User: The target is an Sm protein from Parabasalia, possibly a single domain of it: MSEKPMPQDYIRLSMEKRVKVKVQEGQELEGVLHAYDEHYNIILGDVLESIMGLDKNGKFIPVRQNQIDMLFVRGDRIVSIATI

The starting binder is an antibody Fv: VH: QVQLVQSGAEVKKPGASVKLSCKASGYTFTFNFIHWVRQAPGQSLEWLGWIILKSGVTQYSQKFQDRVTITRDTSARTSYMELSSLRSGDTAVYFCARPLGLSQLGGLAYWGKGTLVTVSS VL: DIQMTQSPDSLAVSLGERATINCKSSQSLFSLLQGQDGLAWYQQKPGQPPKVLIYWASTRESGVPDRFSASGSGTDFTLTISSLQAADVAVYYCHQGIYMRPTFGQGTKVEIK

The predicted pose of the binder on its target:
């Protein structure tokens, strides 16, 4: 099964809610969805950016985290969006 | 055709406030960033803030954050900018502007004609 | 905030000659998540609002003549008018950061020599 961006209805209903966004290259973003377009370009606010890696047991965990006030994310970088 | 229609010129005394409007019209959209930008006579462009029209989320210039308030009326597709504690240095043309869309966030494609605010004793 | 510095402040160029305007940012404008530099160029004629010429550092807006081009990345950007026409007499601005705290350069006045 491939991970895809949410259908337009899910994204519209996720406006102003916290979402988890998986992006290419193993990063995860958690923030409030403030805007989107038909290409799934998005604006997130109050963003927690997590750089993911593996622990000694092979579990996928955040290895570095950054707080970002506002972040534009290009739609072609997005693997999935899920409300929290 | 996207248009930004701005309110008319204002003359104010120092210490007063002014509230300007910017109505967006046109065929589209999936989001609306409205920026407010001013230009004093013979001077460069100076950003005041932006609002996402649909959500009401704002960000302000650090220089103006204590005096500027940007709001909207979603049903009227209108943004308002209020500047308080006016001084003569606030005499300027005040523009509203927006990008074409999220994929064009590198530039402001649509501009209103501007509203002249004159602050004089 | 990111400071934007243009050079020169004014420029006089003969008709048909090349005009070159530089813009330097105090910080890199490239974003990996955007894949592009967040830099725009505007033309402003007296009594008119600015008109966008270039966005994402090098993308020409629809309807802008081919004689306008732009290049650069990171902190150093250039707008070029390959063959100046009378209609190109204006003030030109660079601009960054449309979704954050945007800032403009101080402007470059272009005149006919």
């Amino acid at each position: 099964m491939s991970e895809k961006p949410m259908p337009q209805d899910y994204i519209r209903l996720s406006m102003e809610k916290r979402v988890k966004v998986k992006v290419q290259e193993g990063q995860e973003l958690e923030g409030v969805l403030h805007a989107y377009d038909e290409h799934y370009n998005i604006i997130l606010g109050d963003v927690l950016e997590s750089i993911m890696g593996l622990d000694k047991n092979g579990k996928f965990i955040p290895v570095r985290q950054n707080q970002i006030d506002m972040l534009f994310v290009r739609g072609d970088r997005i693997v999935s969006i899920a409300t929290i | 055709q996207v248009q930004l229609v701005q309110s008319g010129a204002e003359v104010k005394k120092p210490g007063a406030s002014v509230k300007l409007s910017c109505k967006a019209s046109g065929y589209t959209f999936t989001f609306n960033f409205i920026h407010w930008v001013r230009q004093a006579p013979g001077q460069s462009l100076e950003w005041l803030g932006w609002i996402i029209l649909k959500s009401g989320v704002t960000q302000y210039s650090q220089k103006f954050q204590d005096r500027v308030t940007i709001t909207r009326d979603t049903s009227a597709r209108t943004s308002y900018m209020e500047l308080s504690s006016l001084r003569s240095g606030d005499t300027a043309v005040y523009f509203c502007a927006r990008p074409l869309g999220l994929s064009q966030l590198g530039g402001l494609a649509y501009w209103g004609k501007g509203t002249l605010v004159t602050v004089s004793s | 905030d990111i400071q934007m510095t243009q050079s020169p402040d004014s420029l006089a160029v003969s008709l048909g000659e090349r005009a070159t305007i530089n813009c330097k940012s105090s910080q890199s404008l490239f974003s990996l998540l955007q894949g592009q530099d967040g830099l725009a160029w505007y033309q402003q004629k007296p009594g008119q609002p600015p008109k966008v010429l270039i966005y994402w550092a090098s993308t020409r807006e629809s309807g802008v003549p081919d004689r306008f081009s732009a290049s650069g990345s990171g902190t150093d950007f250039t707008l070029t008018i390959s063959s100046l026409q009378a209609a190109d007499v204006a003030v030109y601005y660079c601009h960054q950061g449309i979704y954050m705290r945007p800032t403009f350069g101080q402007g470059t006045k272009v005149e006919i020599k």

Where does it sit?

Advisor: Mainly on the target's strands, with the heavy chain (HC) against His34 to Ile43 and both it and the light chain (LC) against Met70 to Phe72. Numbering is sequential along each chain, and residues without an HC or LC tag are the target's. Every structure and binding effect here is a computed prediction, with nothing measured.

User: HC Leu102, in CDR-H3, lies against Ala35, Tyr36, Asp37, Asn41 and Ile43, while LC Leu32 grazes Arg77. With HC L102Q + LC L32H, is the predicted complex more or less stable?

Advisor: Less stable, so the starting design remains the current lead. The variant has no reliable pose. Both substitutions make a leucine polar, and HC Leu102 probably has more packing to lose.

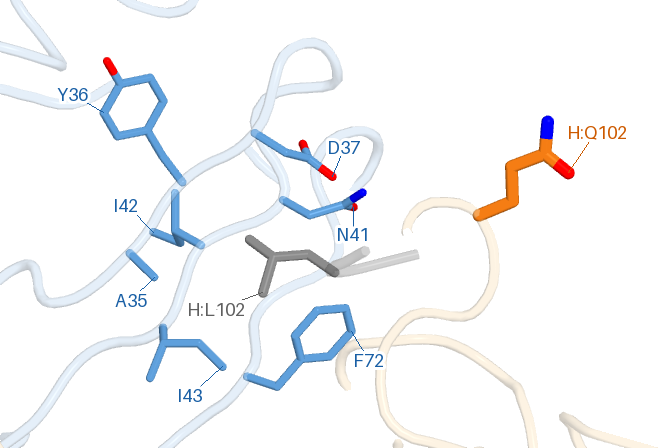
HC L102Q overlaid on the earlier pose near Tyr36 and Ile43, with the old side chain gray, the new one orange and target residues blue. These views use one predicted model apiece and draw its polar contacts as dashes; some don't hold up in repeat predictions, and the text doesn't count them.

User: HC Phe31 rests on Ala35, and LC Gln34 on Phe72. Tell me whether HC F31Y + LC Q34V gains or loses predicted affinity.

Advisor: It gains, and becomes the current lead. HC Tyr31 packs against Tyr36 and Asp37, LC Val34 keeps Phe72, and LC Leu33 picks up Val73. Tyrosine may suit a partly polar patch and valine an aromatic neighbor, but their contributions can't be separated.

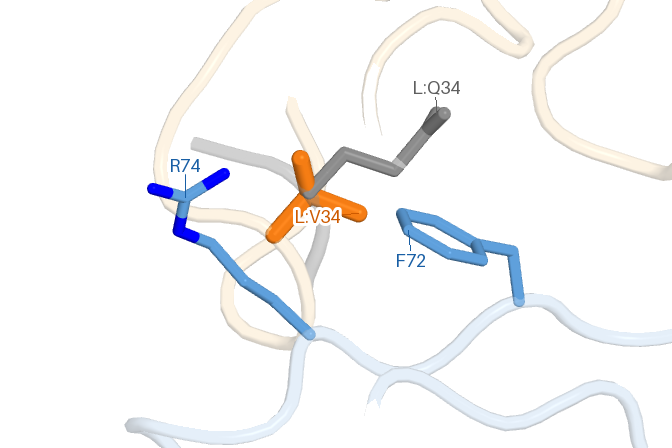
LC Q34V beside Phe72 and Arg74.

User: Next is HC L102V + LC V34Y, changing the leucine on the Tyr36 patch and the valine on Phe72. Weaker or stronger in the prediction?

Advisor: Much weaker, with no trustworthy pose. The shorter, branched valine may underfill its patch, or the tyrosine may crowd Phe72.

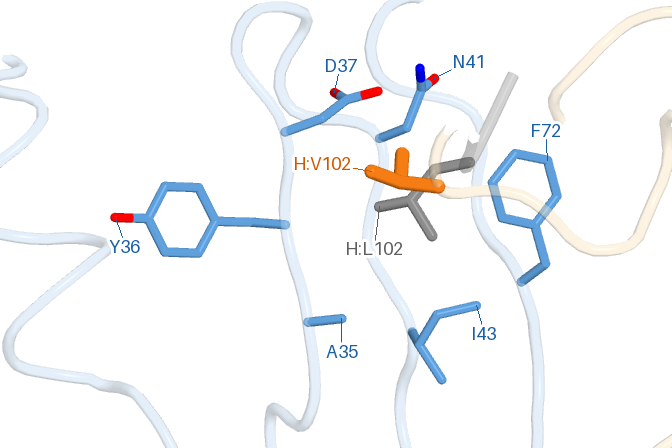
HC L102V overlaid on the earlier pose near Tyr36, Asn41 and Ile43.

User: HC Tyr31 touches Tyr36 and Asp37, and HC Ile52 touches His34. What does HC Y31D + HC I52W do to modelled stability?

Advisor: It falls sharply, and the pose is uncertain. Aspartate gives up a ring and could be repelled by Asp37, while tryptophan may be too bulky beside His34.

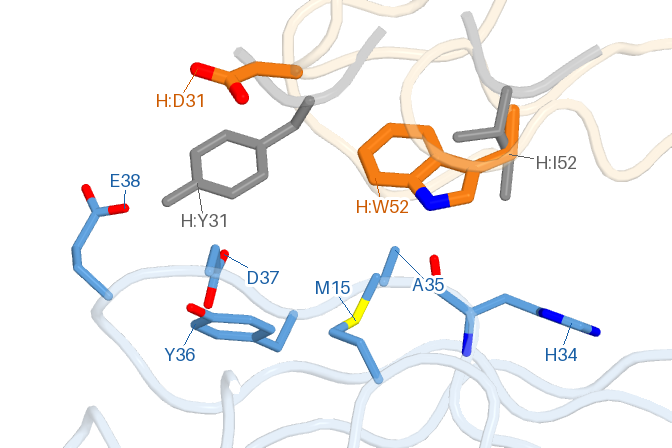
HC Y31D + HC I52W overlaid on the earlier pose near His34, Tyr36 and Asp37.

User: HC Leu105 contacts Ile43 and Phe72. LC Leu33 sits among Val23, Leu29, Leu71 and Val73, with a backbone-to-backbone hydrogen bond to Arg74. Does HC L105Q + LC L33V gain or lose predicted affinity?

Advisor: Neither, so the current lead stays. HC Gln105 loses Ile43 and LC Val33 loses Leu29, but their other contacts hold. HC Tyr31 adds Met15 and LC Leu32 adds Gln27, perhaps offsetting the losses.

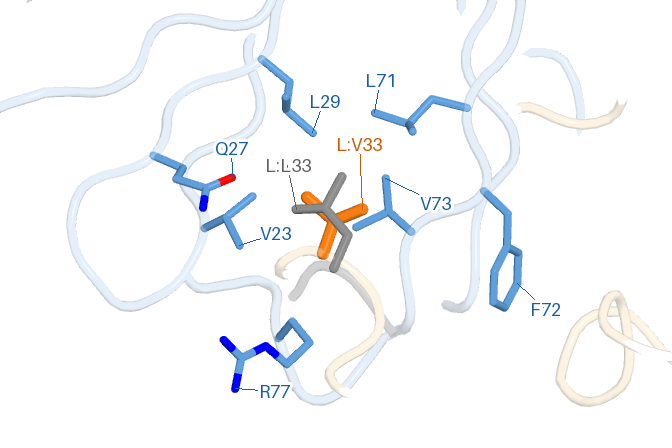
LC L33V among Val23, Leu29, Leu71 and Val73.

User: HC Leu102 covers the Tyr36 patch, and HC Ser103 brushes Asp37 and Asn41. Is HC L102P + HC S103D expected to bind more weakly or more strongly?

Advisor: Far more weakly, and no dependable pose emerges. Proline could distort the loop, and aspartate brings a like charge toward Asp37.

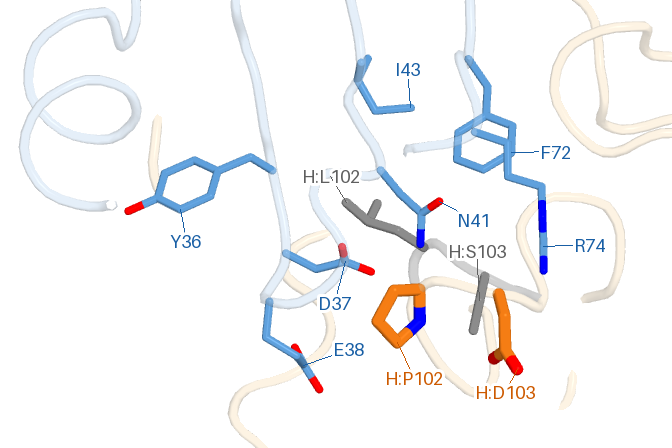
HC L102P + HC S103D overlaid on the earlier pose near Tyr36, Asp37 and Asn41.

User: HC Gln59 only grazes Asp69 and Met70. If HC Q59Y + HC L102K goes in, also replacing the leucine against Tyr36 and Asp37, is the computed complex more or less stable?

Advisor: Much less stable, without a clear pose. Lysine might seem a match for Asp37, but partly burying its charge could cost more than pairing returns. The tyrosine may contribute too.

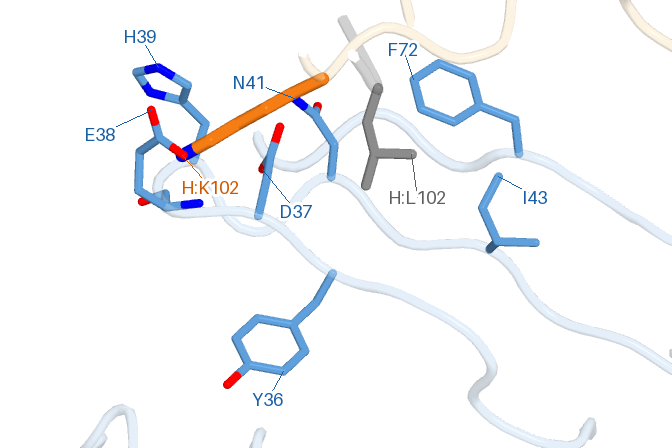
HC L102K overlaid on the earlier pose near Asp37, Glu38 and Ile43.

User: HC Ser55 lightly touches Glu16, and LC Arg101 forms a salt bridge with Asp69. Does predicted affinity rise or fall with HC S55F + LC R101Q?

Advisor: It falls steeply, and the placement is unreliable. Glutamine cannot keep the charge pair, and phenylalanine offers Glu16 no hydrogen bond; either could matter.

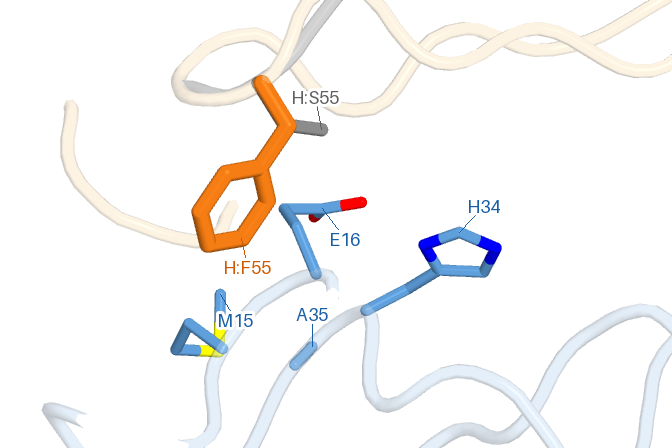
HC S55F overlaid on the earlier pose near Glu16 and His34.

User: HC Tyr31 and HC Leu102 both lean on Tyr36 and Asp37. Is predicted binding weaker or stronger with HC Y31R + HC L102F?

Advisor: Far weaker, with no settled pose. Every HC Leu102 replacement so far loses the pose, suggesting that its shape matters as well as its hydrophobicity. Each comes with a second substitution, though, so this remains an inference.

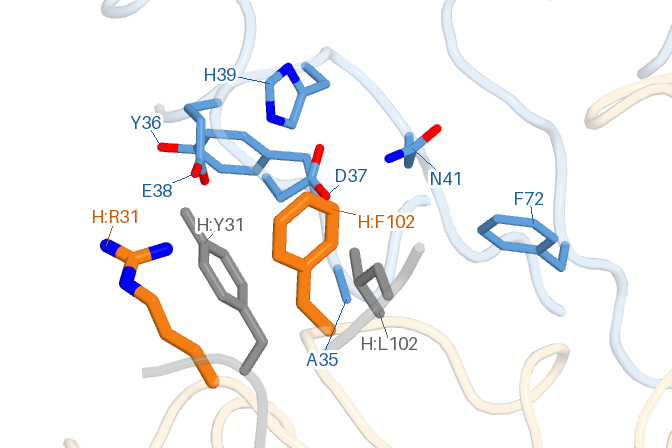
HC Y31R + HC L102F overlaid on the earlier pose near Tyr36, Asp37 and Asn41.

User: HC Ser55 skims Glu16, and LC Leu32 hydrogen-bonds to Arg77 through its backbone. Is the modelled complex more or less stable with HC S55N + LC L32Y?

Advisor: Much more stable, and this becomes the current lead. HC Asn55 hydrogen-bonds to Glu16 and the His34 backbone. LC Tyr32 keeps the Arg77 bond, packs against Gln27 and Glu49, and hydrogen-bonds to Glu49. HC Tyr31 gains Met15, while HC Ile52 loosens from His34. Donors reaching the two glutamates plausibly explain the gain.

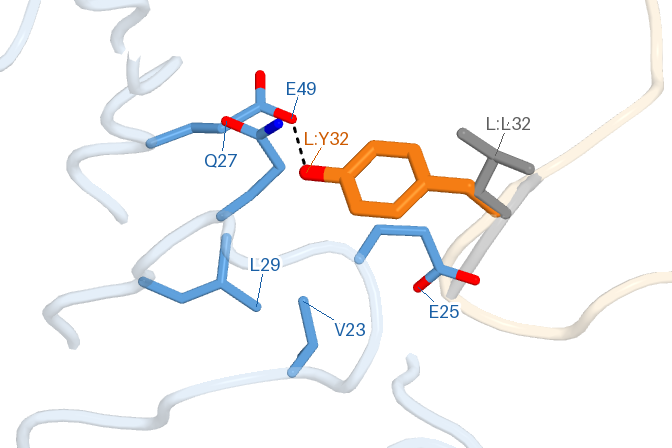
LC L32Y beside Gln27 and Glu49.

User: HC Phe33 rests on Ile43, and LC Leu33 occupies the pocket of Val23, Leu29, Leu71 and Val73. Does HC F33Y + LC L33N gain or lose predicted affinity?

Advisor: It loses a great deal. HC Tyr33 keeps Ile43. LC Asn33 adds hydrogen bonds with Gln27 and the Phe72 backbone but leaves Val23 and Leu29, and LC Tyr32 loses its Glu49 bond. Polar bonds probably repay little of the lost hydrophobic packing.

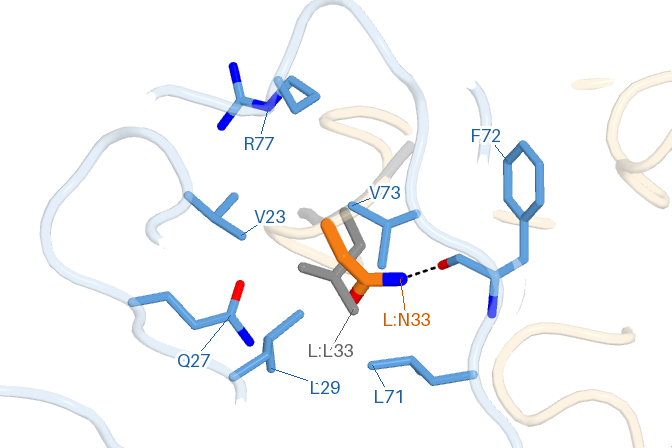
LC L33N among Val23, Gln27, Leu29 and Phe72.

User: Take HC F33Y + LC Q36D, where HC Phe33 touches Ile43 and LC Gln36 hydrogen-bonds to Arg74. Weaker or stronger, as modelled?

Advisor: Weaker. HC Tyr33 still meets Ile43, but LC Asp36 holds no steady contact, perhaps being too short for Arg74. LC Trp56 leaves Phe72, although HC Leu102 gains it and LC Tyr99 gains Ile68. HC F33Y appears in both this round and the previous one, so its hydroxyl may share the blame.

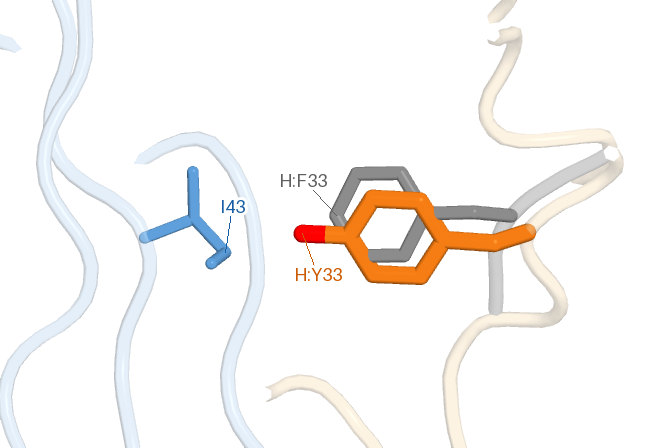
HC F33Y beside Ile43.

User: LC Tyr32 engages Gln27 and Glu49, and LC Leu33 fills the Val23 pocket. With LC Y32L + LC L33F, is the predicted complex more or less stable?

Advisor: Less stable. LC Leu32 keeps only the Arg77 backbone bond. LC Phe33 retains the pocket contacts and spreads to Gln27 and Glu49, but may fit less comfortably and cannot replace the tyrosine's hydrogen bond.

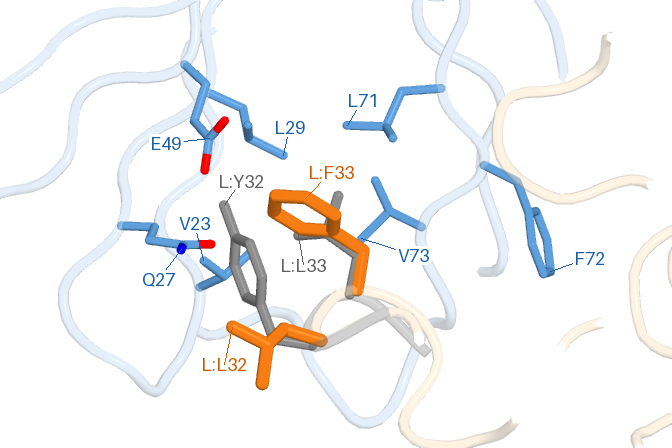
LC Y32L + LC L33F near Val23, Gln27, Leu29 and Glu49.

User: HC Leu105 lies on Phe72, and LC Tyr32 on Gln27 and Glu49. Does HC L105I + LC Y32L gain or lose computed affinity?

Advisor: Neither, and the current lead stays. HC Ile105 keeps Phe72, LC Leu32 retains just the Arg77 bond, and HC Gln59 gains a hydrogen bond to Asp69. Unless these changes mask a loss, LC Tyr32 is dispensable, which points to HC Asn55 for the earlier gain and LC Phe33 for the previous round's drop.

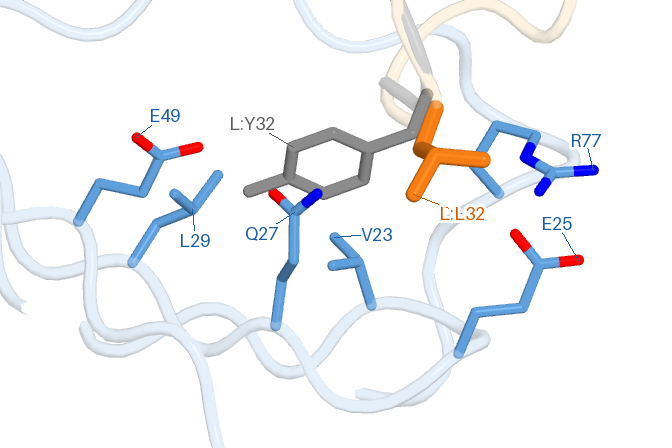
LC Y32L beside Gln27, Glu49 and Arg77.

User: HC Ile52 now grazes His34 and Ala35, and LC Val34 packs against Phe72. Is HC I52Q + LC V34K predicted to be weaker or stronger?

Advisor: Much weaker, with no credible pose. Lysine near Arg74 and Arg77 may be repelled, and glutamine could disturb CDR-H2.

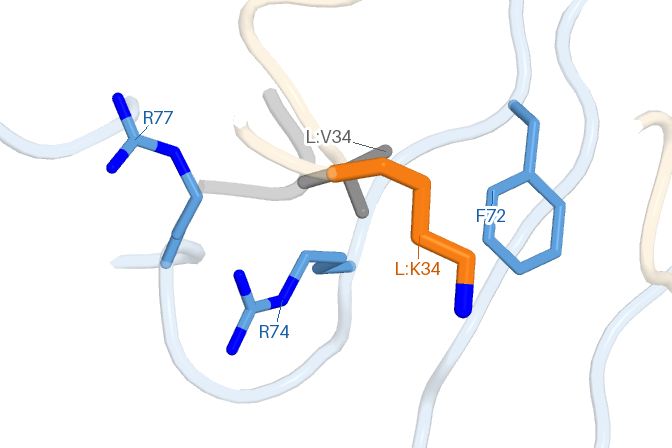
LC V34K overlaid on the earlier pose near Phe72, Arg74 and Arg77.

User: HC Tyr31 now covers Met15, Ala35 and Tyr36, while LC Tyr32 meets Gln27 and Glu49. Does HC Y31I + LC Y32S make the modelled complex more or less stable?

Advisor: Less stable. HC Ile31 reaches only Ala35. LC Ser32 bonds to Gln27 and keeps Arg77 but loses Glu49. Since LC Tyr32 can apparently be spared, the missing HC ring is the likelier cost.

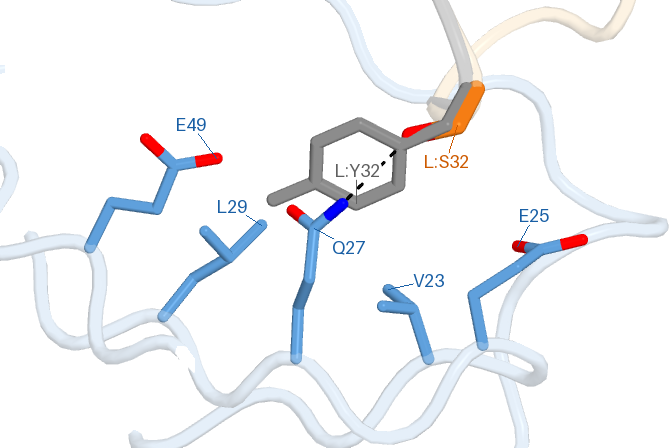
LC Y32S beside Gln27 and Glu49.

User: HC Phe33 packs against Ile43, and LC Tyr99 now just brushes Met70. Does HC F33L + LC Y99N gain or lose predicted affinity?

Advisor: It gains, and becomes the current lead. HC Leu33 keeps Ile43, LC Asn99 still brushes Met70, and HC Gln59 now bonds to Asp69 and packs against Met70. Smaller side chains may let the surfaces settle together, but the contacts don't clearly explain the gain.

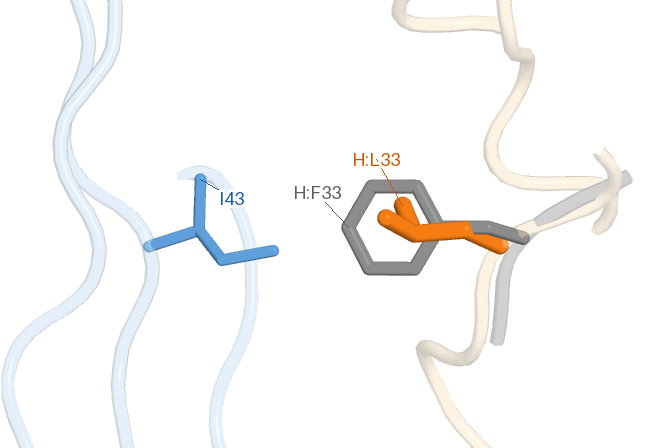
HC F33L beside Ile43.

User: Which design is best overall, and what does this target want?

Advisor: The one carrying HC F31Y + HC F33L + HC S55N + LC L32Y + LC Q34V + LC Y99N, with a confidently modelled interface and far stronger predicted binding than the start: VH: QVQLVQSGAEVKKPGASVKLSCKASGYTFTYNLIHWVRQAPGQSLEWLGWIILKNGVTQYSQKFQDRVTITRDTSARTSYMELSSLRSGDTAVYFCARPLGLSQLGGLAYWGKGTLVTVSS VL: DIQMTQSPDSLAVSLGERATINCKSSQSLFSYLVGQDGLAWYQQKPGQPPKVLIYWASTRESGVPDRFSASGSGTDFTLTISSLQAADVAVYYCHQGINMRPTFGQGTKVEIK

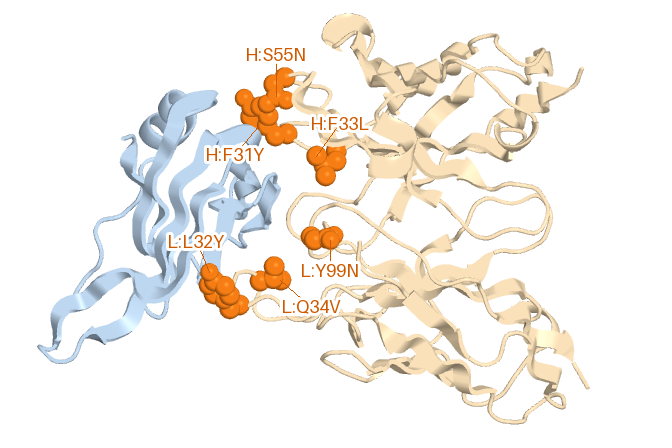
The whole final complex, with the target pale blue, the binder pale orange and side chains that differ from the start as orange spheres.

Substitutions come in pairs, so individual preferences are inferred. The predictions favor well-fitted hydrophobic side chains in the middle: HC Leu102 against Tyr36, Asp37 and Asn41, HC Leu33 on Ile43, LC Val34 on Phe72, and LC Leu33 in the pocket of Val23, Leu29, Leu71 and Val73, with its backbone bonded to Arg74. They also favor a ring at HC 31, where tyrosine spans Met15, Ala35 and Tyr36.

Around that core, they favor polar partners for the target's acids, notably HC Asn55 for Glu16 and HC Gln59 and LC Arg101 for Asp69. LC Tyr32 suits Glu49, although LC 32 and HC 105 both appear tolerant.

They disfavor replacing HC Leu102 or HC Ile52, putting asparagine or phenylalanine at LC 33, adding bulk or positive charge at LC 34, using tyrosine at HC 33, and bringing aspartate toward Asp37.